Target, a biotin/lipoyl-containing protein from Hyphomicrobiales: MPGLVVSIAVKEGQKVQAGEALATVEAMKMENVLRAERDLVVSEILVSAGDSLAVDTVMMEFASASSDAA

Starting nanobody, numbered sequentially along the chain: QVQLQESGGGLVQAGGSLRLSCAASGRTSNLYAMGWFRQAPGKEREFVTAINWYDGSTNYADSVKGRFTISRDNAKNTAYLQMNSLKPEDTAVYYCAGHVVVREARLRISMYWGQGTQVTVSS

This is the structural model for those sequences.
Amino acid sequence: MPGLVVSIAVKEGQKVQAGEALATVEAMKMENVLRAERDLVVSEILVSAGDSLAVDTVMMEFASASSDAA
Amino acid sequence: QVQLQESGGGLVQAGGSLRLSCAASGRTSNLYAMGWFRQAPGKEREFVTAINWYDGSTNYADSVKGRFTISRDNAKNTAYLQMNSLKPEDTAVYYCAGHVVVREARLRISMYWGQGTQVTVSS
């Protein structure tokens, strides 16, 4: 029982900095805010708020923020 | 893959204490949270407590608040559950759980379970 998607904090194509919230999930009866480990671009979002998460569920695909050189 | 190994279970009299350990091994760098669930005979597995591996925040089931304390040692990849003031209704198999989040090329989550350790509280 890996969890439940509580919310998605980003949109496809969005640039995020390290530490920015990507999603909130409920796991182990805790809401866990999942944050970017590095600057990145969210290339694809594969889940929606309210979805149950199975083991090894991919929630998002990332691309590097390096294409922006910012 | 993460493997979880519980230890510390046993038989104890009501009012007594036990300390459970859960050691994580394997690809533990992605471990985001660890926690404990328990299952008494004939009942569903229920949440006991969890700790966020990064910020140390905790959550406890109401039935164990004030009696159980979860802690962690990040250097050893080990979570501890101190169980005090034990009651017969705490009798169950206690399962360690680990929440793993991979955030490099994609956001992916997994959960891993230990084999369980028996805790029996006699009246």

All structures and binding outcomes here were computed from a model of the interface, and none was measured.

## Mutant 1

The A33L+A105H+R106V variant was predicted to bind more avidly than the starting design and became the running best. In CDR1, alanine had only grazed target M28, whereas leucine reached A27, M28 and N32, plausibly filling spare room. In CDR3, H105 kept the backbone hydrogen bond to target F62, and V106 stayed against V58 and E61 without arginine's salt bridge. No single replacement could be credited.

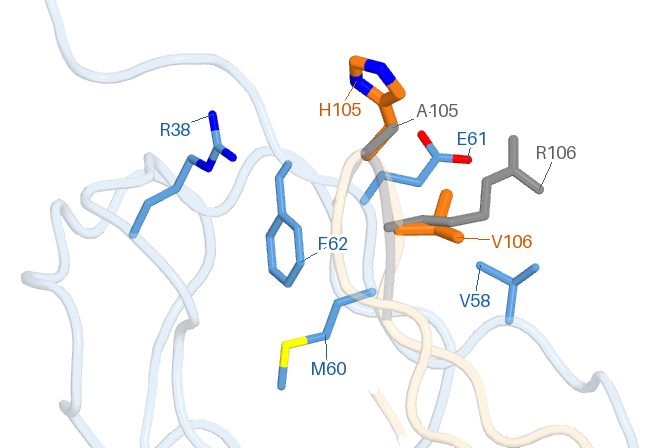
R106V and A105H near target V58, E61 and F62, with old side chains gray, new ones orange and target residues blue. The close-ups each come from a single predicted structure, whose polar contacts are dashed; the text counts only contacts that most of the models share.

## Mutant 2

The binder bearing L33H+T58I+N59D was predicted to stick worse than the running best. H33 hydrogen-bonded to target N32 and touched M28 and M30, but left A27. In CDR2, I58 remained peripheral, while D59 shifted from target M30 to K29. Polar groups may have suited this methionine-rich patch poorly.

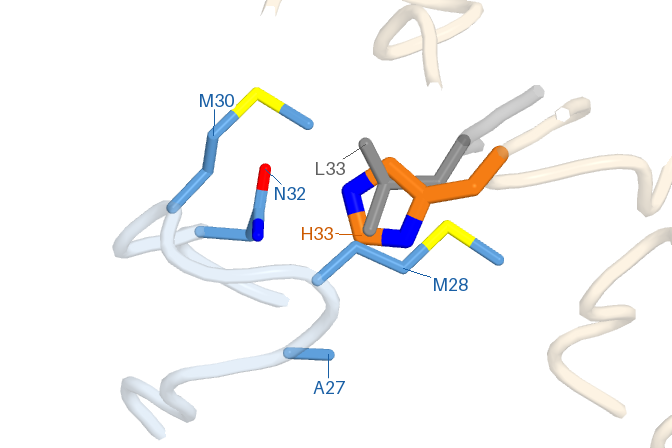
L33H with target A27, M28, M30 and N32.

## Mutant 3

H105I+S110R was expected to lower affinity. The backbone bond from position 105 to target F62 survived, and R110 replaced serine's hydrogen bond to target D56 with a salt bridge. That looked reasonable, and the contacts did not explain the decline.

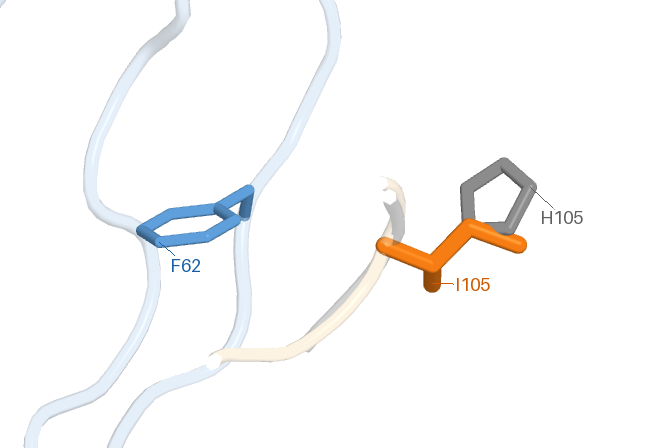
H105I beside target F62.

## Mutant 4

The S57Y+T58D variant was predicted to bind about as well as the running best and was not kept. Tyrosine settled against target M30, which serine had only brushed, while D58 had no lasting contact. Extra coverage of M30 brought no evident net benefit.

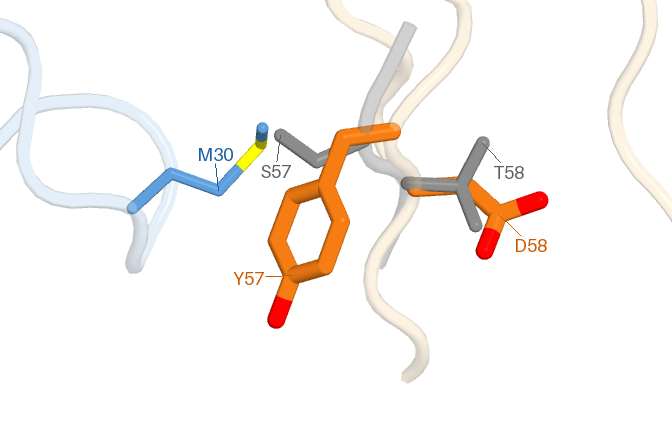
S57Y and T58D near target M30.

## Mutant 5

With H99I+M111E, the binder was modelled to stick far better, and this became the running best. In CDR3, H99 had skimmed target M1, A27 and M28; isoleucine rested against P2 and M28, a sensible match for nonpolar neighbours. E111 kept methionine's contact with target M1 and added P2. Binder I109 also gained target L53 and a backbone bond to T57, so the benefit may have been spread along the loop.

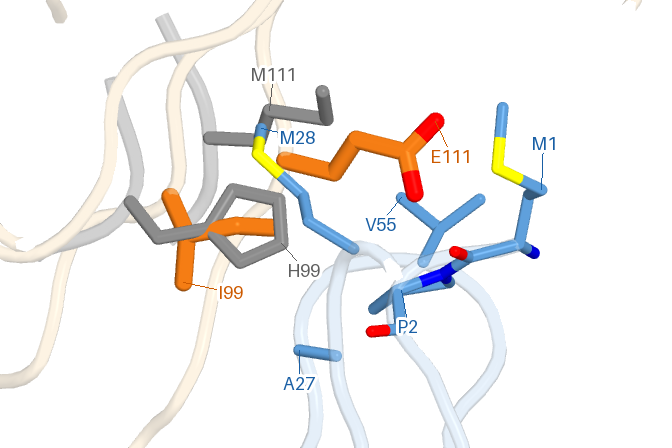
M111E and H99I with target M1, P2, A27, M28 and V55.

## Mutant 6

V101I+R103Y was expected to lower affinity sharply. Although larger than valine, I101 largely lost contact with target L34. Y103 kept the hydrogen bond to the target's R35 backbone and added a bond to R38, but could not form arginine's salt bridge with E37. Either loss in CDR3 could have mattered.

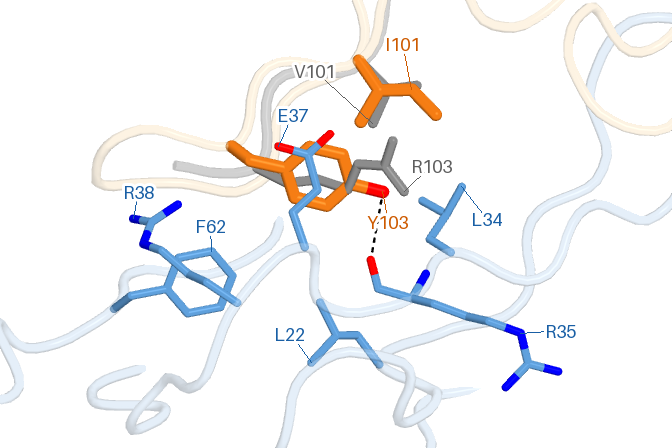
R103Y and V101I with target L34, R35, E37 and R38.

## Mutant 7

The Y32I+L107R variant was predicted to bind far less avidly than the running best. Binder Y32 had covered target N32 and L34, whereas isoleucine scarcely reached L34. L107 had nestled among target L34, M59, M60 and F62. Arginine kept the backbone bonds but gave up much of that packing and paired with E37, which binder R103 lost. Putting a charge into this hydrophobic site was probably costly.

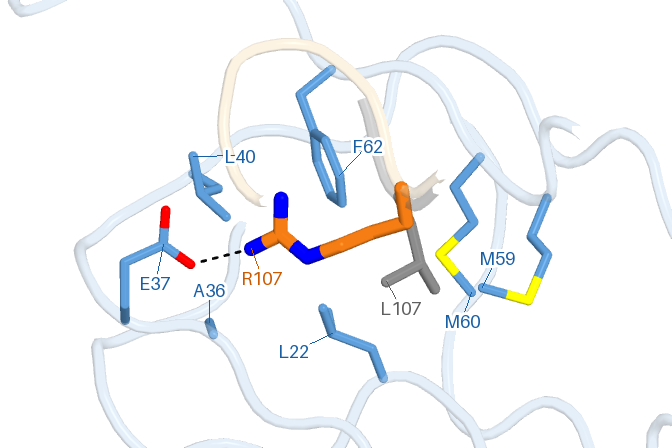
L107R with target L22, E37, M59, M60 and F62.

## Mutant 8

The binder carrying G35Y+V106F was computed to stick far worse. F106 met the same target residues as valine, V58 and E61. Y35, replacing a CDR1 glycine, reached target M1 and M28, but binder L33 lost M28 and framework F47 lost K29. The new ring at 35 may have crowded its neighbours off this part of the target.

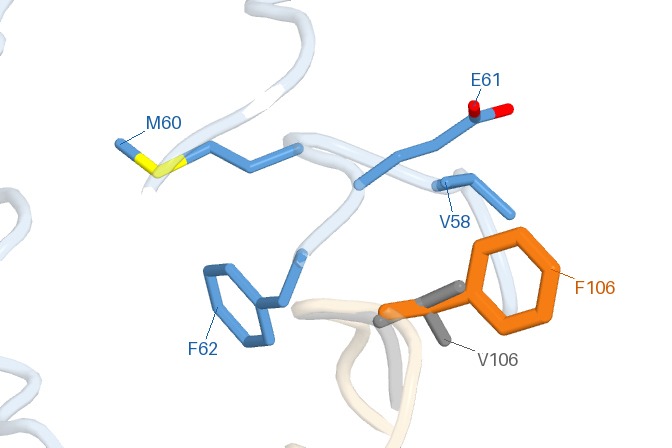
V106F with target V58, M60, E61 and F62.

## Mutant 9

Y32N+L33I was expected to weaken binding. I33 added target M30 and N32 to leucine's contacts, but the short asparagine at binder position 32 hardly reached target N32 or L34. Binder R103 also lost its salt bridge to E37. The broader contact at 33 apparently did not cover these losses.

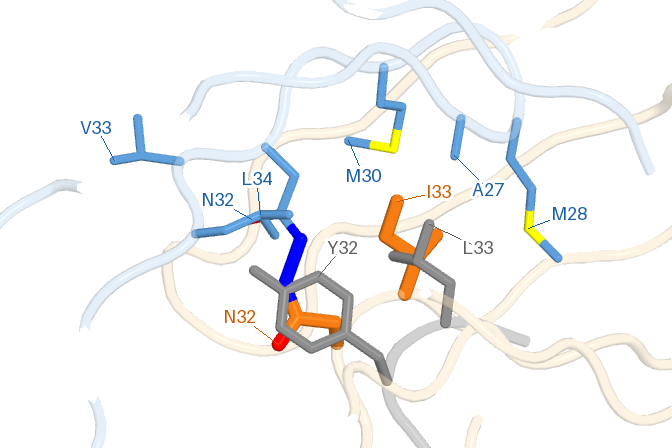
L33I and Y32N with target A27, M28, M30, N32 and L34.

## Mutant 10

The V101I+E111I variant was predicted to bind less avidly than the running best. This time I101 held on to target L34. I111 kept P2 and gained a backbone bond to V55 but left M1, while framework F37 lost target M28. A looser hold around M1 and M28 was one possible cause, though V101I had now appeared in two mutants modelled as weaker.

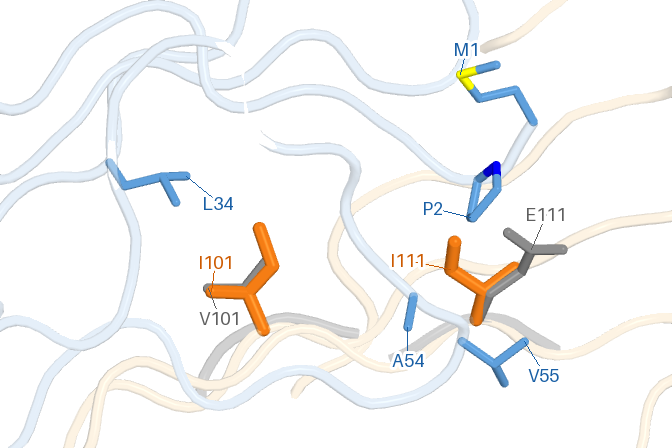
E111I and V101I with target M1, P2, L34 and V55.

## Mutant 11

The binder bearing Y32N+N52M+S57R was predicted to stick about as well as the running best and was set aside. Asparagine exchanged tyrosine's packing for a hydrogen bond to target N32. In CDR2, two marginal residues gained partners: M52 lay against target M30 and N32, and R57 met M30 and hydrogen-bonded to the E31 backbone. These gains may have offset the missing ring.

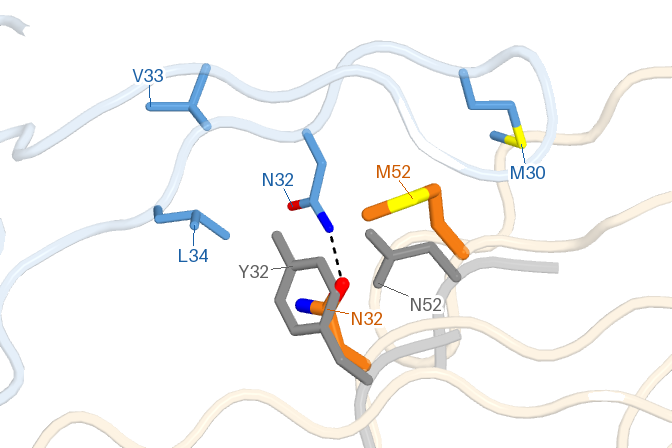
Y32N and N52M with target M30, N32, V33 and L34.

## Mutant 12

G98T+R103W+L107G was expected to reduce affinity severely. T98, like glycine, only grazed target M28. G107 retained the backbone bonds to target M59 and M60 but had no side chain to bury. W103 spread over L22, L34, M59 and F62, partly taking leucine's place, yet offered E37 no charge. Backbone pairing and a substitute ring were apparently insufficient.

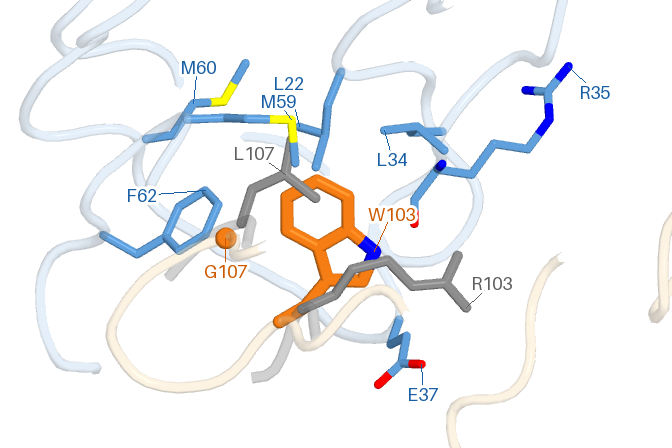
L107G and R103W with target L22, L34, E37, M59 and F62.

## Mutant 13

The Y32I+H105F variant was predicted to bind less avidly than the running best. I32 touched target N32 but missed L34, and F105 made the same backbone bond to target F62 as histidine. As in mutants 7 and 9, though not 11, removal of the tyrosine coincided with loss of the salt bridge from binder R103 to E37, hinting that the ring helped to position CDR3 without being indispensable.

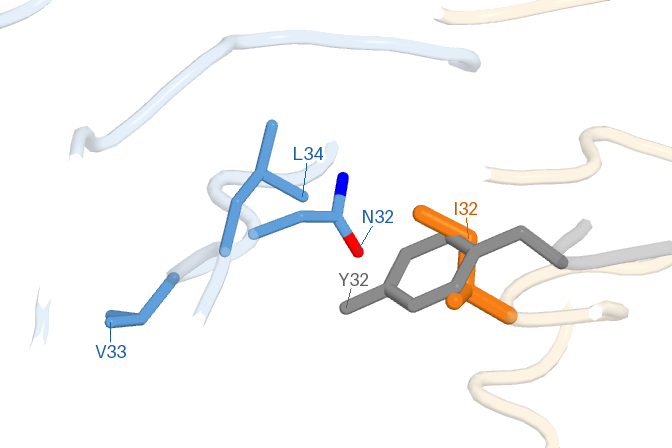
Y32I with target N32, V33 and L34.

## Mutant 14

With S57R+E104R, the binder was modelled to stick better and became the running best. Unlike serine, R57 was long enough to lie along target M30 and hydrogen-bond to N32 and the E31 backbone. R104 kept its backbone bond to target R38 and took over the E37 salt bridge from binder R103. Removing a negative charge near E37 plausibly helped, although the two replacements were not separated.

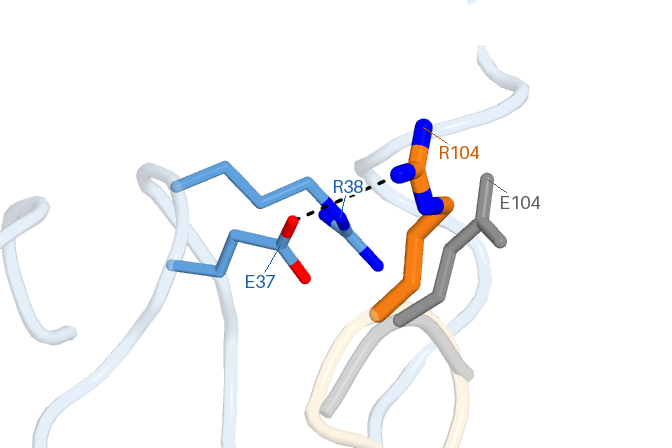
E104R with target E37 and R38.

## Mutant 15

L33N+R104Y+E111L was expected to lower affinity substantially. N33 kept target M28 but lost A27 and N32. Y104 leaned on target R38 and gave up the E37 salt bridge. L111 still touched target M1 and V55, without the hydrogen bonds glutamate had made to their backbones in the running best. With three sites eroded, the cost could not be apportioned.

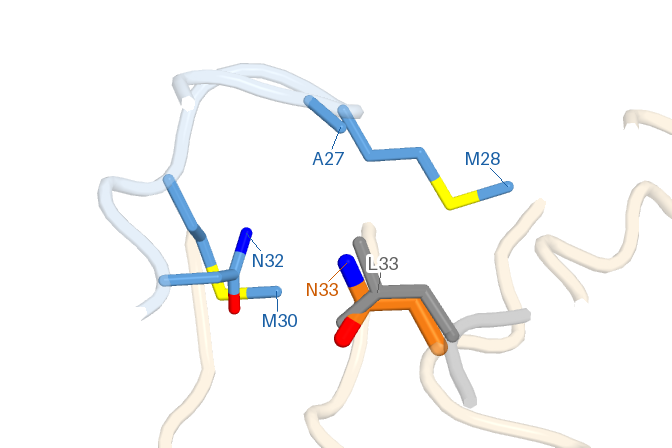
L33N with target A27, M28, M30 and N32.

## Mutant 16

The V101L+V106W+E111F variant was computed to bind about as well as the running best and was not carried forward. L101 stayed on target L34, and W106 kept V58 but lost E61. F111 gave up the hydrogen bond to target M1 while preserving the backbone bond to V55 and extending to P2 and L53. Broader packing may have compensated, so a charge at 111 did not seem essential.

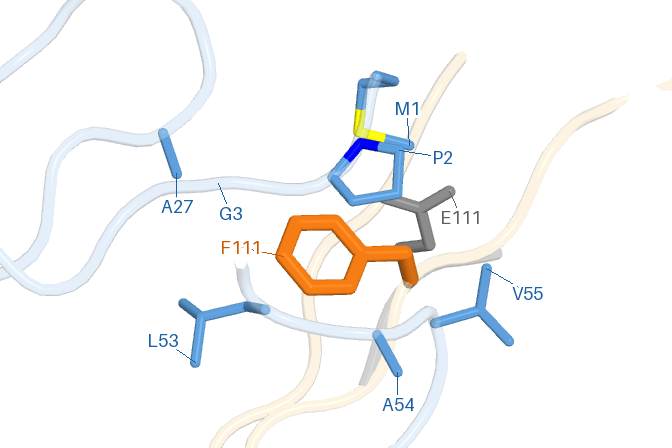
E111F with target M1, P2, L53 and V55.

## Mutant 17

The binder bearing R57S+L107F was predicted to stick worse than the running best. Returning to serine removed the hydrogen bonds to target E31 and N32 and most contact with M30. F107 kept all of leucine's contacts and added target L22 and A23. The reversion was the more obvious suspect, though a tight fit for the ring could not be excluded.

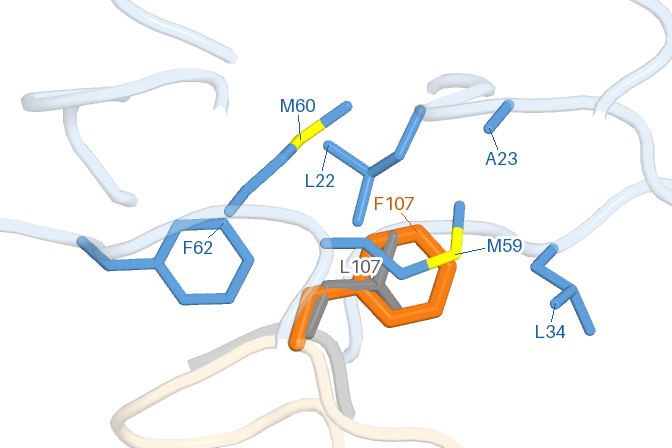
L107F with target L22, A23, L34, M59, M60 and F62.

## Mutant 18

R57K+G98H+R103M was expected to lower affinity. Lysine kept target M30 but not the hydrogen bonds of arginine's guanidinium group, and H98 found no steady partner. M103 lost the bond to the target's R35 backbone and spread across L22, L40, F62 and their neighbours, while binder R104 lost its E37 salt bridge. Added nonpolar contact seemed a poor exchange for these polar links.

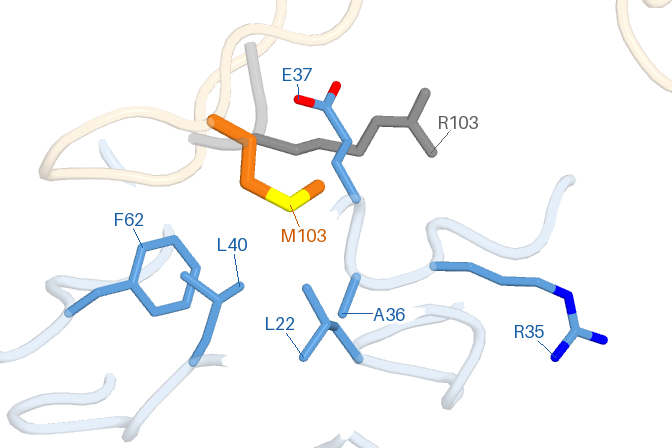
R103M with target L22, R35, E37, L40 and F62.

## The final design and the target's preferences

Mutant 14 was the overall best, predicted to bind far better than the start through a confidently modelled interface. It carried A33L+S57R+H99I+E104R+A105H+R106V+M111E.

Final sequence: QVQLQESGGGLVQAGGSLRLSCAASGRTSNLYLMGWFRQAPGKEREFVTAINWYDGRTNYADSVKGRFTISRDNAKNTAYLQMNSLKPEDTAVYYCAGIVVVRRHVLRISEYWGQGTQVTVSS

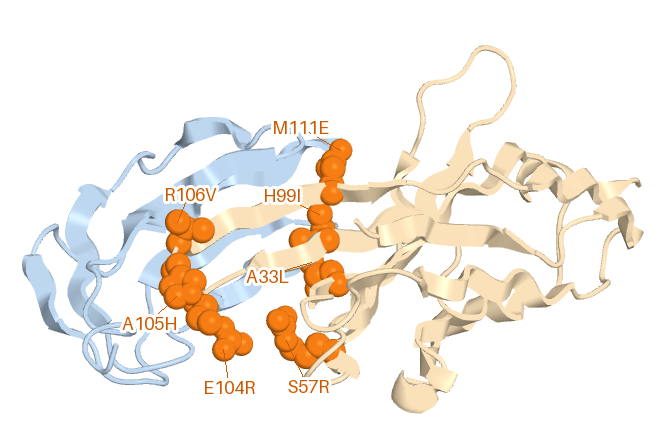
The final complex, with the target pale blue, the binder pale orange and side chains differing from the start as orange spheres.

The predictions favored a CDR3 whose backbone paired with the target's T57–F62 strand, with binder L107 buried among L34, M59, M60 and F62, and I109 against L53 and M59. Around target M28, they favored nonpolar side chains: binder L33 and I99 alongside framework F37 and F47. Binder Y32 and V101 covered target L34.

At the edges, the predictions favored arginines: binder R57 for target E31 and N32, R103 for the R35 backbone, R104 for E37 and R108 for D56. Position 111 accommodated glutamate or phenylalanine near target M1 and V55.

Since replacements always came in groups, the warnings remained inferences. The predictions disfavored arginine or glycine at binder position 107, polar residues at 33, bulk at 35, isoleucine at 101, uncharged residues at 103, and losing Y32 without compensation. Extra contacts were no guarantee of better predicted binding, particularly when the E37 salt bridge was lost.